The target was the beta-lactamase-inhibitor-like PepSY-like domain-containing protein from Pedobacter.

Target sequence: MKYALTFLLCLFGLFSCAQHFKLNQLESLIGQPVSSVTDSLVQHRWEVRPELSGKQGHQLYKTFSFGNHASEQGKALSWFRIQADNEITNQLYYQVSGAEAYQLILEEIKQTGAEKKDIQEIEAQQISTYYISTDYIFQTIVGNDSYTIMVMPNQ

Starting minibinder sequence: EEEEEEEELEEFKREMRQFFRWMRNILQNPKQQLKALEESGDDDDEGRKRARRILESQIENLKNSMDIVERRAYKYLKKRLRRRQ

This is the structural model for those sequences.
Amino acid sequence: MKYALTFLLCLFGLFSCAQHFKLNQLESLIGQPVSSVTDSLVQHRWEVRPELSGKQGHQLYKTFSFGNHASEQGKALSWFRIQADNEITNQLYYQVSGAEAYQLILEEIKQTGAEKKDIQEIEAQQISTYYISTDYIFQTIVGNDSYTIMVMPNQ
Amino acid sequence: EEEEEEEELEEFKREMRQFFRWMRNILQNPKQQLKALEESGDDDDEGRKRARRILESQIENLKNSMDIVERRAYKYLKKRLRRRQ
Repeated sequence: MKYALTFLLCLFGLFSCAQHFKLNQLESLIGQPVSSVTDSLVQHRWEVRPELSGKQGHQLYKTFSFGNHASEQGKALSWFRIQADNEITNQLYYQVSGAEAYQLILEEIKQTGAEKKDIQEIEAQQISTYYISTDYIFQTIVGNDSYTIMVMPNQ
Repeated sequence: EEEEEEEELEEFKREMRQFFRWMRNILQNPKQQLKALEESGDDDDEGRKRARRILESQIENLKNSMDIVERRAYKYLKKRLRRRQ
């Protein structure tokens, strides 16, 4: 009994990870079945949003939200979106919940040795950059109070 | 009770507006980058040809998903309005 409770608490602690994803966690979702990705996100306290999800033919789009804004009702703290082809996840968009968390992921992207491509200011308030590594393509999208990371396989 | 239902509906609408604003911003980035690539005239590089393919695929996927999601969000909104009758 004691060892079963201790083991359960250890497992529970593993699933109570940080509120933001690290780069390798995002990469691990690529190539996974949508059901596996959904289970992982729900275990990290993301909520499935079926009203903002859909399927057309072999393509599936699934949307998740995280948290509630304490000072602004009806506003999620963050959004996550995946795309799958034939039920296999091949693209994700992760809205990062702050500049500090974004800088951590950006440094992780740079540490992969990814080649930086196509720096362009798209609007006065938004900058997007692509980073191409051996196995993944990353995109960073920085705007007013918004940070987004896209990950897809480099095929 | 009636006030709570109205507030829940307004919160849903705000979340939808927040989400679609985020999606629109994501879609505008690859559109503008594709324009910049086409204007540069440096198309023979294999890396730039691949960047074009990535941008075009990203634009198509986002547009398709936006169309689908908008229709589904509208259906959910209508469903919530009917339950209040």

All structures and binding outcomes here were predicted by computer from a modelled interface, not measured.

The first round, Q33->M in the binder's first helix, left the ranking about the same, so the starting design remained the baseline. Glutamine had hydrogen-bonded to target S128 and rested against Q120 and Y130. Methionine gave up the hydrogen bonds but lay along I119, Q120, E121, S128 and Y130, and that broader contact may have offset the loss.

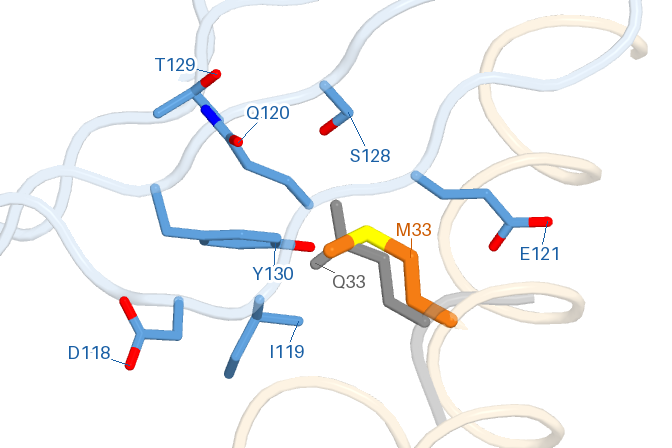
Q33->M, with the old side chain in gray, the new one in orange and target residues, including I119, S128 and Y130, in blue. The close-ups each come from a single predicted structure, whose polar contacts are dashed; a bond that most other predictions lack is treated as absent in the text.

L55->I, in the binder's second helix, also made no appreciable difference to the prediction and was not kept. Both isomers leaned on target Y130, which seemed indifferent to where the side chain branched.

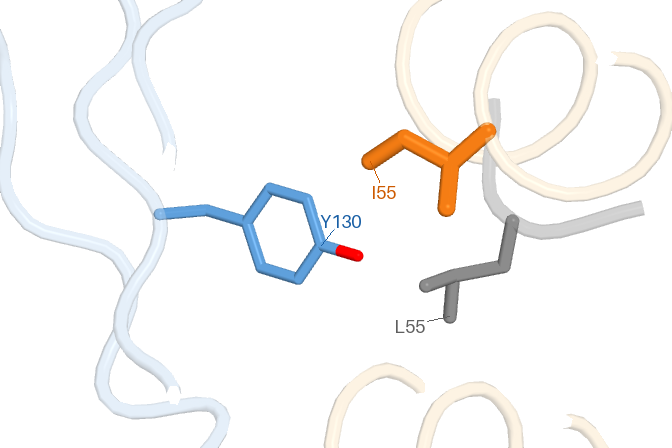
L55->I beside target Y130.

With I26->L in the first helix, the modelled interface improved greatly, and this design became the baseline. Isoleucine had sat against Y93 and I141 on the target's strands, whereas leucine kept Y93 and exchanged I141 for T148. Moving the branch one carbon away from the backbone may have fitted this surface better, and leucine generally suits a helix. Contacts also shifted farther along the helix, where binder E15 gained a hydrogen bond to target H69.

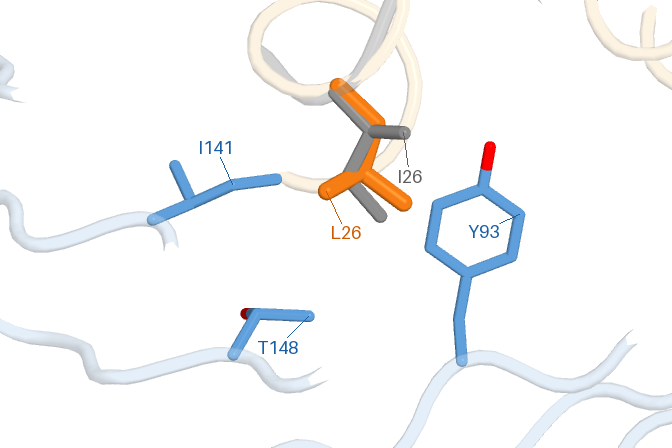
I26->L among target Y93, I141 and T148.

A73->E, in the second helix, ranked far worse and was discarded. Alanine had allowed a main-chain hydrogen bond with E51 in a target loop, but glutamate made no lasting contact. A larger, negatively charged side chain probably could not approach the acidic E51 so closely.

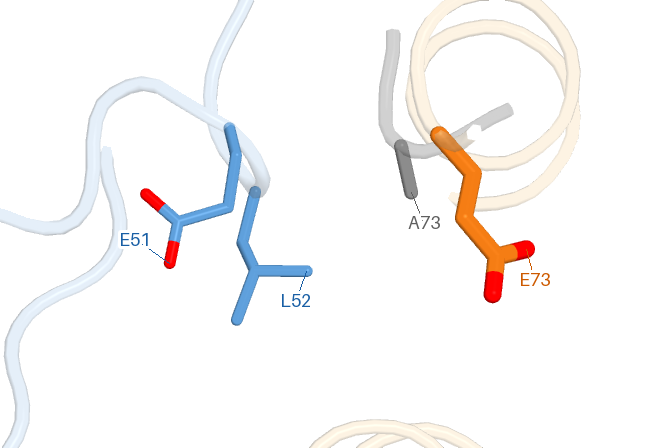
A73->E near target E51 and L52.

The next round, Q33->N, came out behind in the prediction. In this baseline, glutamine touched target I122 and Y130 and hydrogen-bonded to S128, while asparagine met only I119. With one methylene fewer, the amide apparently fell short of its former partners.

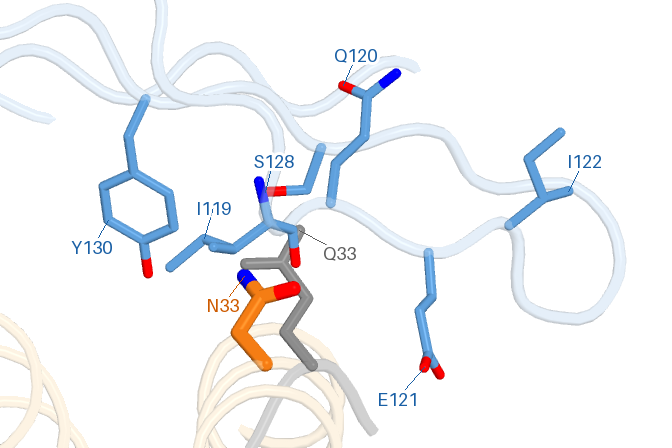
Q33->N with target I119, I122, S128 and Y130.

The same shortening in the second helix, Q58->N, made the modelled interface deteriorate sharply. Glutamine had hydrogen-bonded to Y93, Y130 and Q139 on the target's strands. Asparagine lost that whole network and merely grazed Q91, suggesting that the amide needed glutamine's full reach.

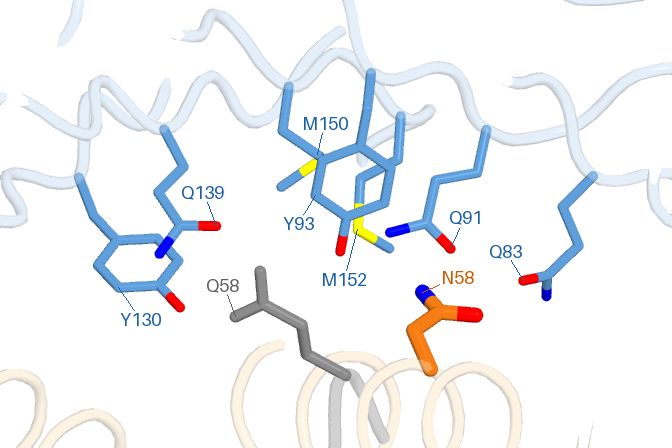
Q58->N among target Q91, Y93, Y130 and Q139.

Y76->V, late in the second helix, ranked about level with the baseline and was not adopted. Tyrosine had lain against target E51, which valine only brushed. The aromatic ring therefore seemed to contribute little.

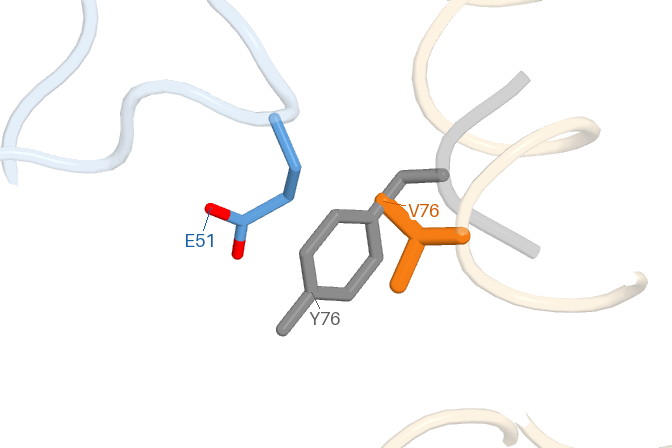
Y76->V beside target E51.

F12->L, in the first helix, came out ahead in the prediction and joined L26 in the baseline. Phenylalanine had rested on target E51, whereas leucine made only glancing contact with R49 and E51. Elsewhere, binder V69 picked up target S53. A smaller side chain may have let the binder settle against this charged loop, though the contacts did not clearly explain the gain.

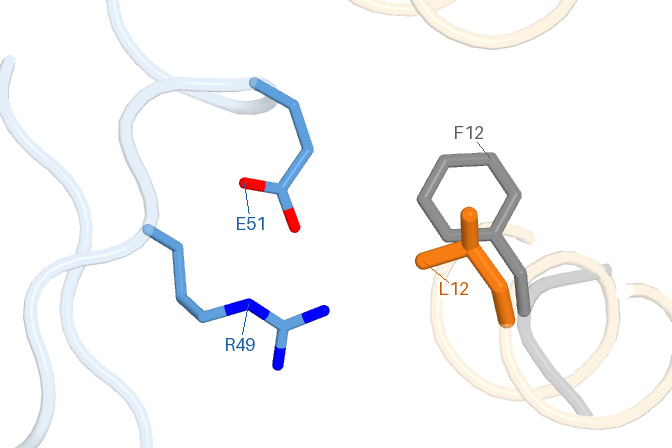
F12->L near target R49 and E51.

Q58->E gave a design expected to be a much weaker binder, so glutamine stayed. Glutamate kept the hydrogen bonds to target Y93 and Y130 and pressed against Y93, but lost the bond to Q139. A carboxylate cannot donate a hydrogen bond as an amide can, and it is costlier to bury. Contacts along the binder's first helix also rearranged, however, so the local chemistry may not have been the cause.

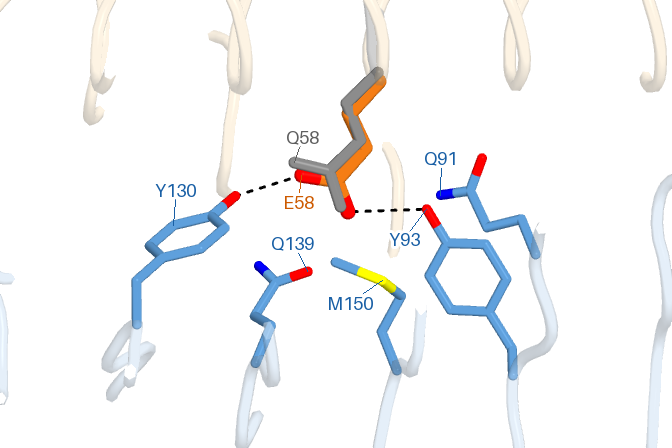
Q58->E with target Y93, Y130 and Q139.

In the following round, L62->M in the second helix ranked worse. Both side chains contacted target Y93, so no lost partner at this position accounted for the result. Possibly the more flexible methionine fitted the ring less snugly than leucine.

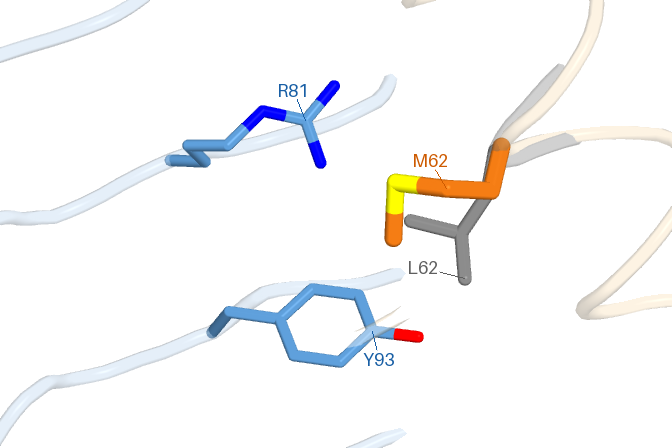
L62->M near target R81 and Y93.

W22->E, in the first helix, fell far behind in the prediction. Tryptophan had spread across target W79, R81, Y93, Q95 and T148, also hydrogen-bonding to T148. With glutamate, the binder could not be placed reliably on the target, leaving no new contacts to interpret. The broad indole ring had probably anchored the helix on these strands.

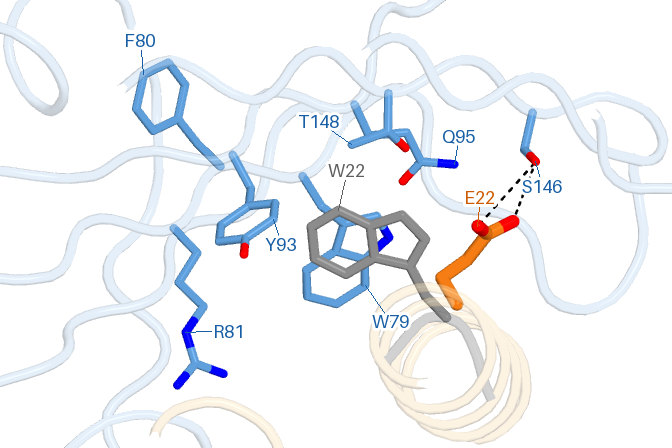
W22->E with target W79, R81, Y93, Q95 and T148.

The modelled interface deteriorated with M16->R, in the same helix. Methionine had covered target L52, but arginine found no stable partner, and binder F20 lost its own contact with L52. That loop leucine appeared to prefer nonpolar neighbours to a charged group.

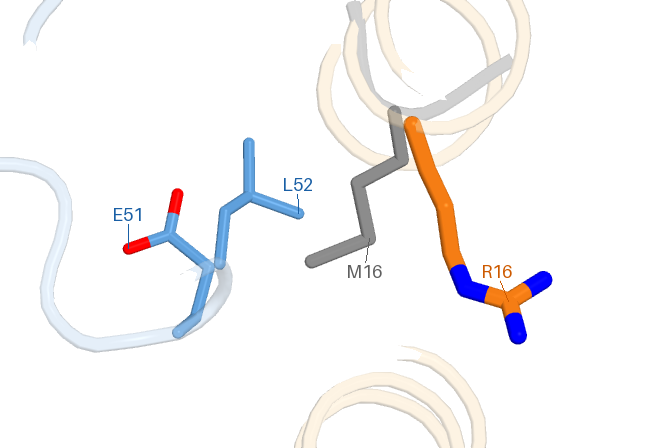
M16->R beside target E51 and L52.

W22->R ranked far worse than the baseline. Once again, the tryptophan's contacts with target W79, Y93 and their neighbours gave way to an uncertain placement of the binder. Since both charges fared badly, the likely problem was the loss of a large, flat, mostly nonpolar surface.

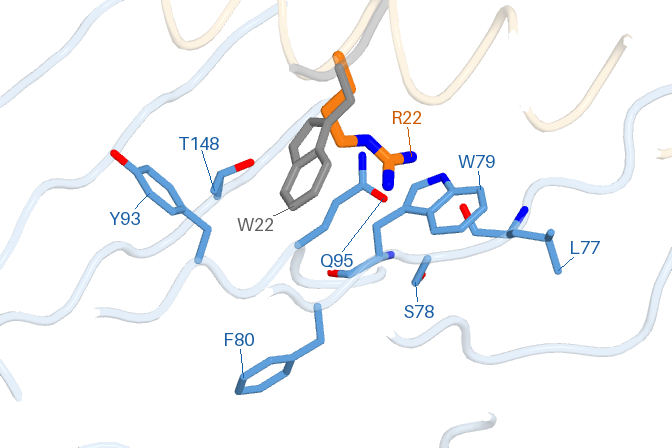
W22->R, with the variant laid onto the earlier design's pose, among target W79, Y93, Q95 and T148.

A51->L, in the second helix, improved the modelled interface and was carried forward with L12 and L26. Alanine had made no persistent contact, whereas leucine reached target I119 and Y130. It probably filled unused space beside these hydrophobic side chains, although binder Q33 lost its contact with target I122.

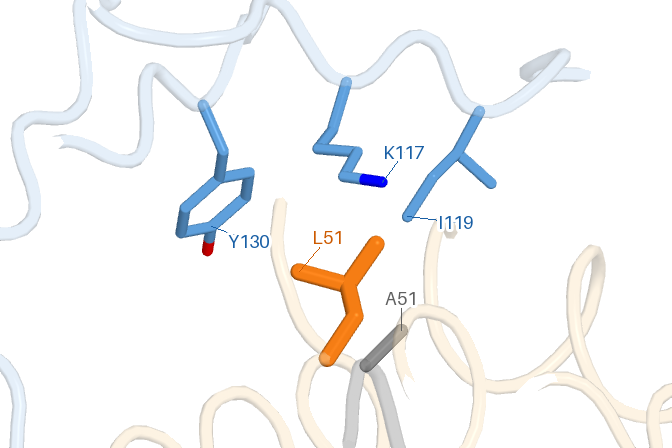
A51->L with target K117, I119 and Y130.

Q58->E was then made on this new baseline and ranked about the same, so it was not kept. As before, glutamate held the hydrogen bonds to target Y93 and Y130 and lost the one to Q139. That loss alone therefore could not explain the earlier steep drop. The backgrounds differed only at binder position 51, where leucine may have steadied the region around target Y130 enough to tolerate the charge.

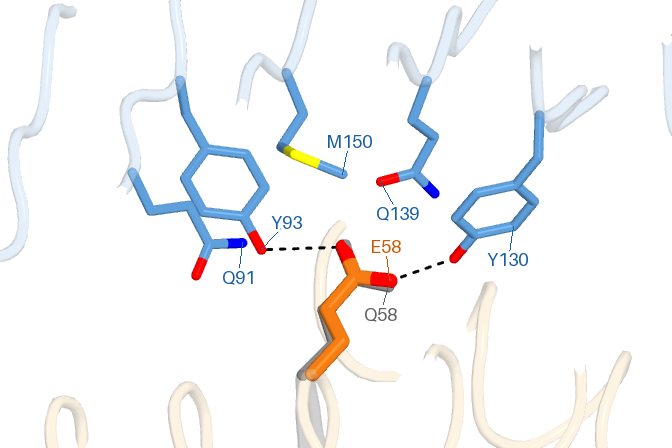
Q58->E among target Q91, Y93, Y130 and Q139.

With Q33->E, the design was expected to be a weaker binder, and the baseline stood. Glutamine had been lying against target I119, E121 and Y130 and hydrogen-bonding to E121 and S128. Glutamate retained only I119, plausibly because it lacked a donor and was repelled by E121. Like asparagine, and unlike the tolerated methionine, it lost touch with S128 and Y130.

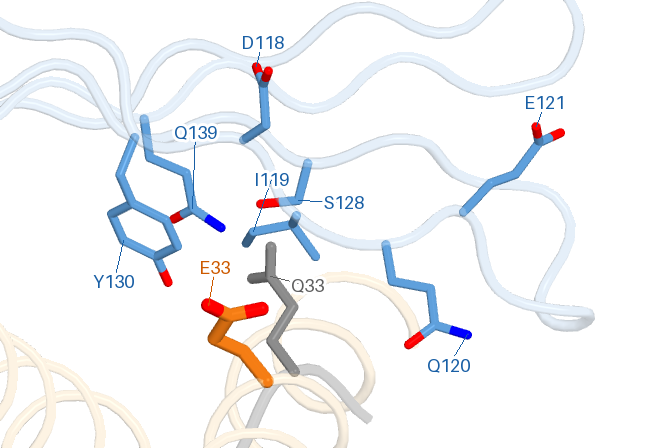
Q33->E with target I119, E121, S128 and Y130.

The best design overall combined F12->L, I26->L and A51->L. It ranked far better than the start, and its interface was predicted with confidence.

Final sequence: EEEEEEEELEELKREMRQFFRWMRNLLQNPKQQLKALEESGDDDDEGRKRLRRILESQIENLKNSMDIVERRAYKYLKKRLRRRQ

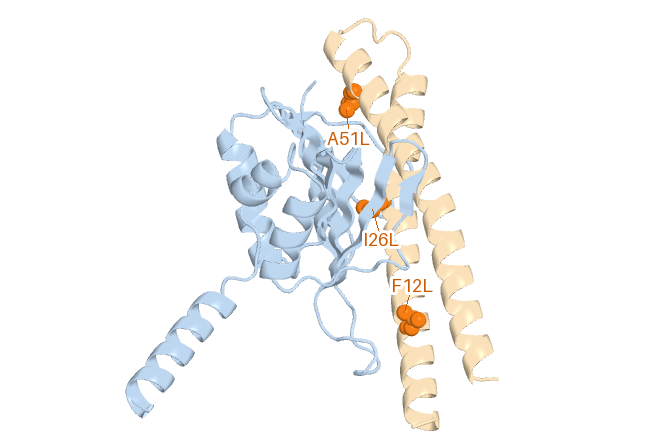
The whole final complex, with the target in pale blue, the binder in pale orange and the side chains that differ from the start as orange spheres.

Taken together, the predictions favored a binder that laid two helices across the target's strands, with a large aromatic residue, W22, over target W79, Y93 and T148, and a long amide, Q58, reaching Y93, Y130 and Q139. Around these, they preferred leucine at binder position 26 against target Y93 and T148, at 51 against I119 and Y130, and at 62 against Y93. Position 33 did best with a long, uncharged side chain, either glutamine or methionine. Near the target loop bearing E51 and L52, the favored binder residues were a nonpolar M16, a small A73 and leucine in place of phenylalanine at 12. Positions 55 and 76 tolerated the alternatives tried.

The predictions argued against shortening the amides at binder positions 33 and 58, using methionine at 62, replacing W22 with either charge, and placing arginine at 16 or glutamate at 33 or 73. Glutamate at 58 brought no predicted gain and was tolerated only with L51 in place.